Antibody Fv variants against the cold-shock domain of human calcium-regulated heat-stable protein 1

Target sequence: VYKGVCKCFCRSKGHGFITPADGGPDIFLHISDVEGEYVPVEGDEVTYKMCSIPPKNEKLQAVEVVIT

Starting Fv: VH: QVELVQSGAEVKKPGESLKISCKGSGYISPSLSTGWVRQAPGKGLEWMGEILFYDDIIEYSPSFQGQVTISADKSISTAYLQWSSLKASDTAMYYCARLDYAASAIDYWGQGTLVTVSS VL: DIALTQPASVSGSPGQSITISCTGTSSDPRRLFTFSWYQQHPGKAPKLMIYEDSYRASGVSNRFSGSKSGNTASLTISGLQAEDEADYYCSSLSESENALVFGGGTKLTVL

This is the structural model for those sequences.
């Protein structure tokens, strides 16, 4: 389980990015991977797990995202 | 590997309609989109808009909103760029491109479709 | 919203290192830019060279490196070769304009 902050979220596209608490590149976040019905906003503290993005599995995205 | 294959070059007259295609674009990942990039002769690259296949969302660059139509047929993994009435100023190379939001970059480009609009 | 500015041209001799700059400007002073770089040879489609400021795309020579300081990205090409002669474009996402924005391009000439 990882911690981070919602950097931005575009409601018209249904995705955004998380700034990891431990540094590194921002992590892609899709609304279908946010637990509950809450729509993330900039500044929300979140927890998440990481998952490889098919088909190449060369990049990671956030899954099981929970607003804390 | 990933291959974006575009339809062939077009020579058209002003006022005619046109629909060009890009096959290999039906990805189910939420981080991937198929976009269209214009390059007028001797000029730079311009993003026109995209289709996010996972979400069935189409987005246009403000400069191109209302100027073209982006669409897709997911059953054959194909995206389209369409004009209802071509102008001479539409003469350009048109690339389809896979935008990977996880990398914030275009990772694959089609070979390009040259559209020439002249009397 | 956002604009990316590149020099129109740069040149270098074989074996030298050269740097191409790209500066992002925005009406929002808090704007943080993430840059990608593309190489385009005449008559060819562009090719991704660098993404997320400094990561090389698969198959790209380690002679190419990217960096960022503030809102200025730099593409550095070491050991310059004749085949490096091409146009180079920087790019960044603009979520406010729902668009990917490109710089004007830099023509690299190898003399």
């Amino acid at each position: 389980v990882y911690k981070g902050v919602c950097k931005c979220f575009c409601r018209s596209k249904g995705h955004g990015f998380i700034t990891p608490a431990d540094g590194g590149p921002d992590i892609f976040l899709h609304i279908s991977d946010v637990e509950g019905e809450y729509v993330p906003v900039e500044g929300d503290e979140v927890t998440y797990k990481m998952c490889s993005i098919p088909p190449k599995n060369e990049k990671l995205q956030a899954v099981e995202v929970v607003i804390t | 590997q990933v291959e974006l294959v575009q339809s062939g070059a077009e020579v058209k007259k002003p006022g005619e309609s046109l629909k060009i295609s890009c096959k290999g674009s039906g990805y189910i990942s939420p981080s991937l989109s198929t976009g269209w990039v214009r390059q007028a002769p001797g000029k730079g690259l311009e993003w026109m808009g995209e289709i996010l296949f996972y979400d069935d969302i189409i987005e246009y660059s403000p400069s191109f909103q209302g100027q073209v139509t982006i669409s897709a047929d997911k059953s054959i993994s194909t995206a389209y760029l369409q004009w209802s009435s071509l102008k001479a100023s539409d003469t350009a190379m048109y690339y389809c491109a896979r935008l990977d939001y996880a990398a914030s970059a275009i990772d694959y480009w089609g070979q390009g479709t040259l559209v020439t609009v002249s009397s | 919203d956002i604009a990316l500015t590149q020099p129109a041209s740069v040149s270098g001799s074989p074996g030298q290192s050269i740097t191409i700059s790209c500066t992002g400007t925005s009406s929002d002073p808090r704007r943080l830019f993430t840059f990608s770089w593309y190489q385009q040879h005449p008559g060819k489609a562009p090719k991704l060279m660098i993404y997320e400021d400094s990561y090389r795309a698969s198959g790209v020579s380690n002679r190419f490196s990217g960096s960022k300081s503030g809102n200025t990205a730099s593409l550095t090409i070491s050991g310059l070769q004749a085949e490096d002669e091409a146009d180079y474009y920087c790019s960044s996402l603009s979520e406010s304009e729902n668009a990917l924005v490109f710089g004007g391009g830099t023509k690299l000439t190898v003399l």

The site on this cold-shock domain centred on the strand residues H15, F17, F28 and H30, with charged groups such as K7, K13, D26 and K59 around them. In the starting model, VH Y101 lay against the first three of these rings, and VH CDR-H2 met target K13 and H30. All structures and binding outcomes here were computed, and none was measured. Numbering is sequential along each chain, and each trial was compared with the parent sequence, the best design up to that point.

Trial 1, VH D55->Y, was predicted to diminish binding sharply. The aspartate had rested against target H30 and hydrogen-bonded to it. With tyrosine, the Fv could not be placed reliably, so a poor fit of the larger ring is only a possible explanation.

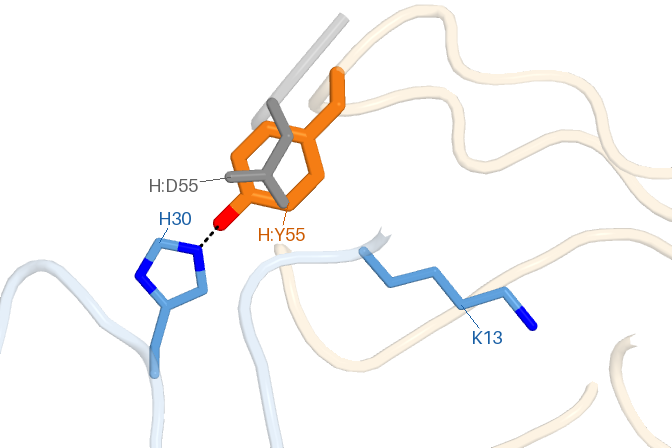
VH D55->Y with target K13 and H30, showing the old side chain in gray, the new in orange and target residues in blue. In every panel, a dashed line is a polar contact in that particular model; the text counts only contacts that most of the models share.

In trial 2, VH D100->E, predicted affinity increased, and the mutation was kept. This CDR-H3 residue grazed target K59 as aspartate and target I53 as the longer glutamate. Such marginal contacts did not explain the gain.

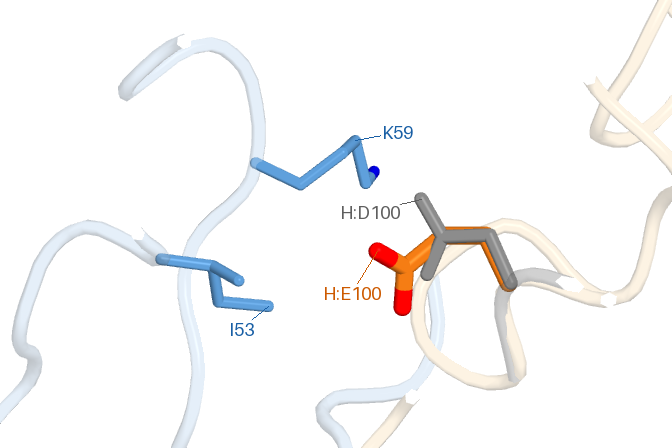
VH D100->E with target I53 and K59.

Trial 3, VH E50->Q, was expected to reduce affinity. The glutamate had formed a salt bridge with target K13, which the neutral amide hardly reached. VH E59 picked up a bridge to that lysine, but VH Y101 lost its hydrogen bond to it, and VL E52 lost a bridge to target K59. Since glutamine is close to glutamate in size, charge was probably what mattered.

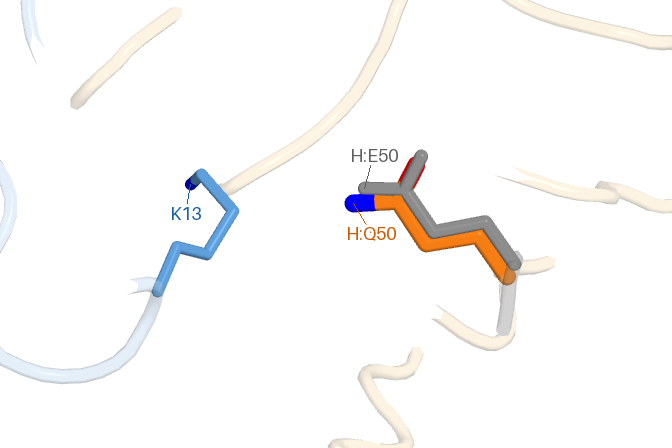
VH E50->Q with target K13.

Trial 4, VH P30->R/E100->D, left predicted affinity about the same, and the parent sequence stood. In CDR-H1, arginine preserved the proline's contact with target H30 and added a hydrogen bond to target S32 and a salt bridge to target D33. VH D100 made no lasting contact. The arginine's new bonds may have offset the cost of undoing trial 2.

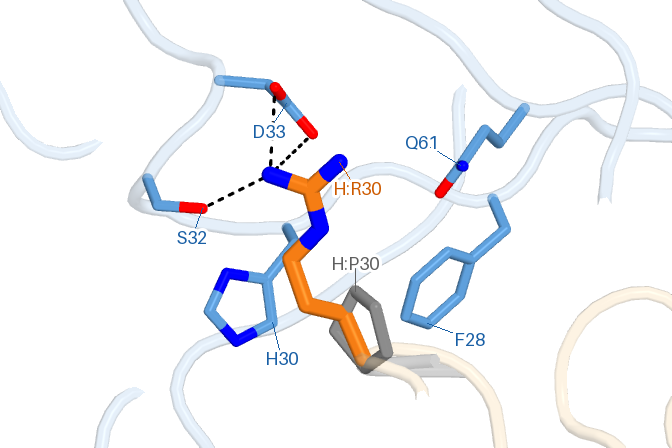
VH P30->R with target H30, S32 and D33.

With VH P30->I in trial 5, predicted affinity decreased steeply. Proline had leaned on target H30, whereas the isoleucine variant had no dependable binding geometry. Size alone was an unlikely cause, given that arginine had been tolerated. Branching close to the backbone may have suited this loop poorly.

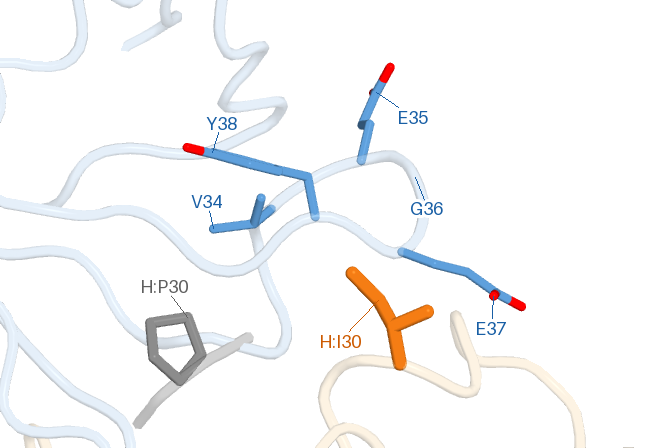
VH P30->I with target V34 to Y38, the old binder overlaid on the new pose.

Trial 6, VH A103->E, was predicted to boost binding and entered the parent sequence. Alanine had only brushed target K59, while glutamate lay against it. Greater reach and an opposite charge plausibly both helped, although no salt bridge appeared in this model.

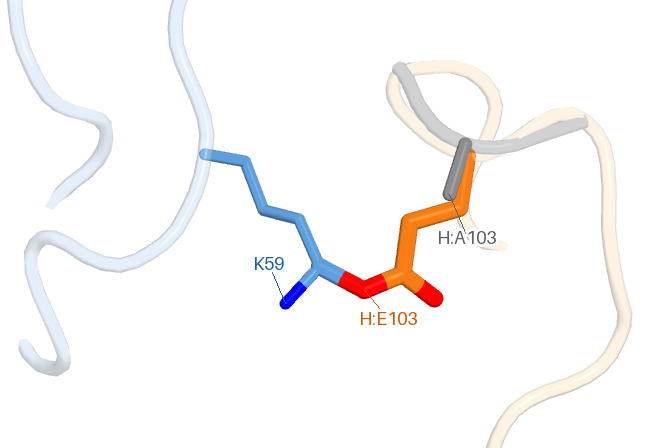
VH A103->E with target K59.

Trial 7, VH P30->R/E103->A, made little difference to predicted binding and was not adopted. Arginine again touched target H30 and bonded to target S32 and D33, while alanine gave up most of the contact with target K59. Elsewhere, VH Y54 and D55 stopped packing against target H30. As in trial 4, the arginine seemed to compensate for reversing a useful mutation.

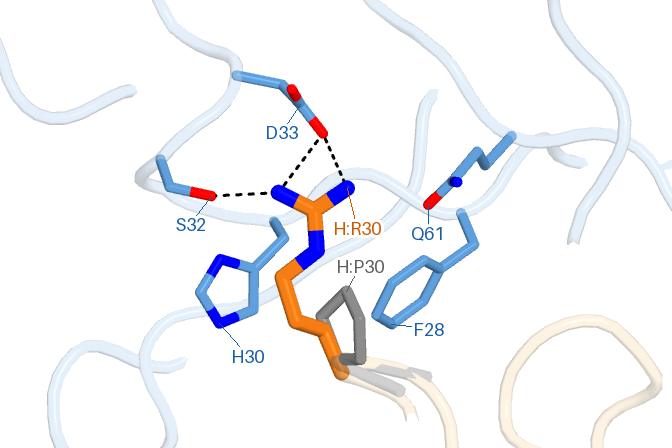
VH P30->R with target F28, H30, S32 and D33.

Trial 8, VH Y101->S, was expected to reduce affinity greatly. Tyrosine had done two jobs, covering target H15, F17 and F28 and hydrogen-bonding to target K13. Serine scarcely reached the rings and lost the bond. A hydroxyl on a short side chain was apparently no substitute for one carried on a broad aromatic ring.

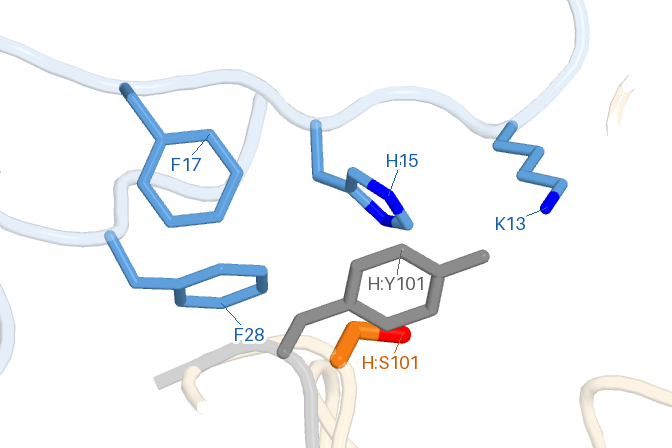
VH Y101->S with target K13, H15, F17 and F28.

In trial 9, VH Y101->V/E103->I, predicted affinity decreased by a wide margin. Valine still met target H15 and F28 but missed target F17 and K13. Isoleucine stayed against target K59 without a complementary charge. The two effects could not be separated, though trial 8 suggested that losing the tyrosine was costly in itself.

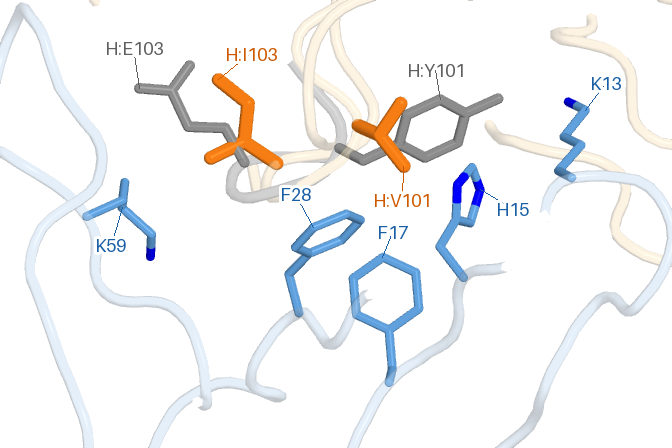
VH Y101->V/E103->I with target K13, H15, F17, F28 and K59.

Trial 10, VH F53->L/S104->K, was expected to enhance affinity, and both mutations were carried forward. Neither residue at VH 53 held a contact with the target. At VH 104, serine had just skimmed target F17, whereas lysine lay along that ring and formed a salt bridge with target D26. Its hydrocarbon stem and charged tip may have suited this spot despite the nearby positive charge of target K7, but neither mutation was tested alone.

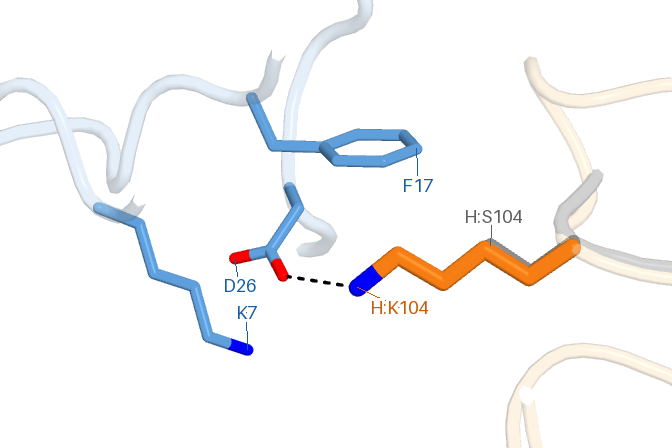
VH S104->K with target K7, F17 and D26.

With VL L32->E/A99->G in trial 11, predicted affinity increased, and the pair joined the parent sequence. The CDR-L1 leucine had made no consistent contact, while glutamate formed a salt bridge with target K7. VL 99 remained at the fringe of target K13, and VL E95 and N98 lost some packing. The new bridge was the more visible explanation, although the glycine may also have contributed.

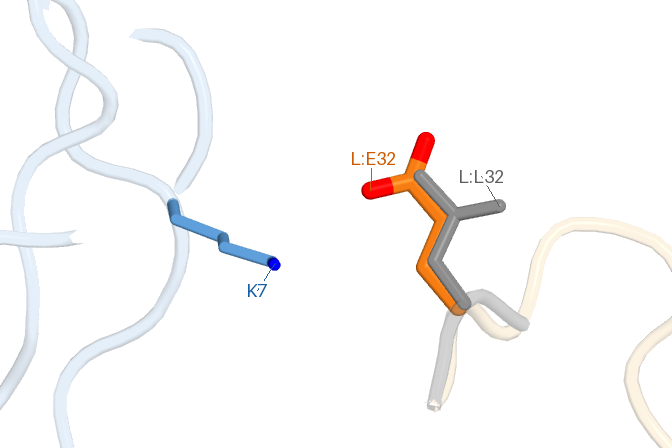
VL L32->E with target K7.

Trial 12, VH E103->A/VL E95->F, was predicted to diminish binding. In the parent sequence VH E103 now had a salt bridge with target K59, which alanine could not make. In CDR-L3, phenylalanine reached target C8 and C10 from a previously unengaged position. The lost bridge was a plausible cause, consistent with trial 6, and the ring's own effect remained unknown.

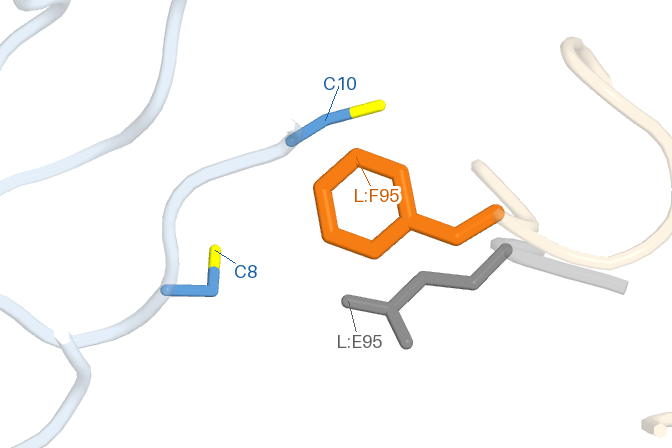
VL E95->F with target C8 and C10.

Trial 13, VH S31->M/VL E95->I, was expected to reduce affinity severely. Methionine kept the serine's contact with target F28 and added target I53. Isoleucine, unlike the glutamate, nestled against target C8, F9, C10, H15 and F17. However, VH Y27 lost its hydrogen bond to the backbone of target P54, and VH D55 and VL Y55 lost packing against target H30 and P25, respectively. The new hydrophobic contacts may have shifted the Fv away from established ones.

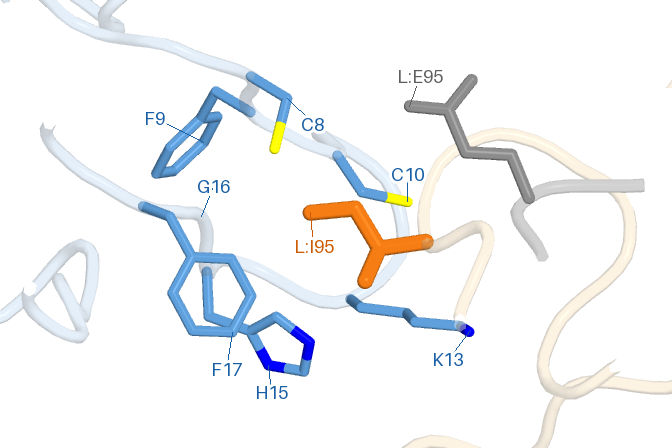
VL E95->I with target C8, F9, C10, H15 and F17.

In trial 14, VH S31->I/VL L93->F, predicted affinity decreased sharply. Isoleucine touched target I53 as well as F28, while phenylalanine abandoned the leucine's place on target F17 and only grazed target K13. The hydrogen bonds from VH Y27 and Y101 to the target disappeared too. Both trials that enlarged VH S31 fared badly, hinting at limited room, but each included a second mutation.

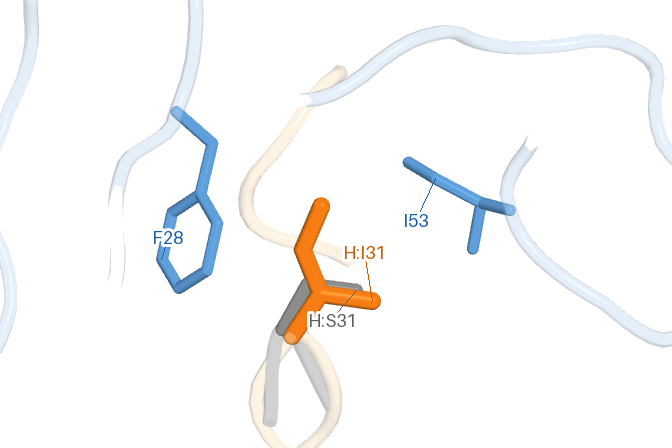
VH S31->I with target F28 and I53.

Trial 15, VL E52->W, was predicted to diminish binding. Tryptophan pressed against target P25 and D26, which glutamate had hardly touched, but VL Y55 lost its own contact with that proline. The bulky ring may simply have displaced a useful neighbour.

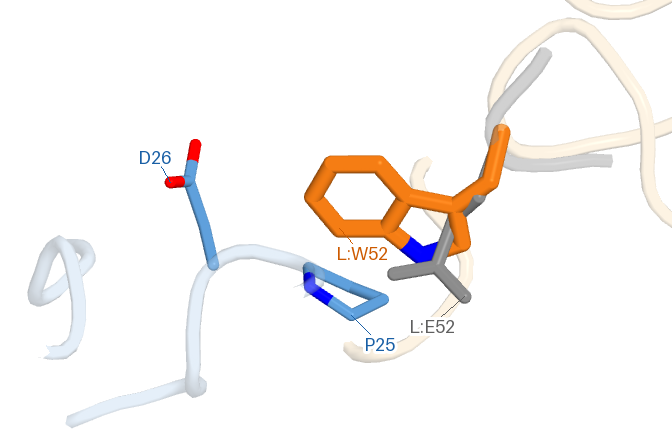
VL E52->W with target P25 and D26.

Trial 16, VH I57->H, left predicted affinity essentially unchanged and was not kept. Histidine retained the contact with target K13 and added packing and a hydrogen bond to the backbone at target S12. Meanwhile VH D55 lost its hold on target H30, so gains and losses may have cancelled.

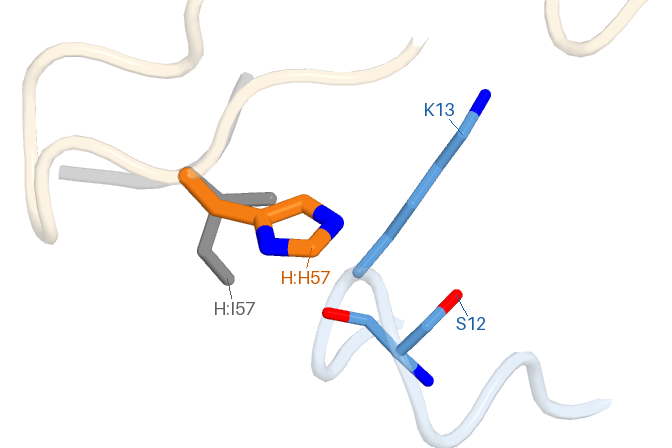
VH I57->H with target S12 and K13.

The best design overall came from trial 11 and was predicted to bind far better than the start. It carried VH F53->L/D100->E/A103->E/S104->K and VL L32->E/A99->G.

Final Fv: VH: QVELVQSGAEVKKPGESLKISCKGSGYISPSLSTGWVRQAPGKGLEWMGEILLYDDIIEYSPSFQGQVTISADKSISTAYLQWSSLKASDTAMYYCARLEYAEKAIDYWGQGTLVTVSS VL: DIALTQPASVSGSPGQSITISCTGTSSDPRREFTFSWYQQHPGKAPKLMIYEDSYRASGVSNRFSGSKSGNTASLTISGLQAEDEADYYCSSLSESENGLVFGGGTKLTVL

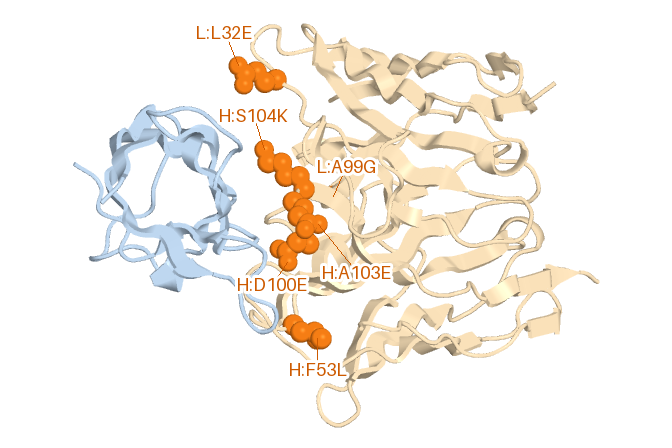
The final complex, with the target in pale blue, the Fv in pale orange and side chains that differ from the start as orange spheres.

The predictions favored a binder that covered the target's aromatic face and paired the charges around it. At the centre they favored tyrosine at VH 101, with VL L93 beside it on target F17. Around the edge they favored glutamates at VH 50 for target K13 and VH 103 for target K59, and aspartate at VH 55 for target H30. Lysine at VH 104 for target D26 and glutamate at VL 32 for target K7 fitted the same pattern, though each arrived with another mutation. Glutamate was also preferred at VH 100, for no evident structural reason.

The predictions disfavored shrinking VH Y101, neutralizing VH E50 or E103, placing isoleucine at VH 30, and putting a large aromatic residue at VH 55 or VL 52. Less certainly, they argued against enlarging VH S31 or VL L93 and against making VL 95 hydrophobic. Extra contact at one position tended not to improve predicted binding when existing contacts were lost elsewhere.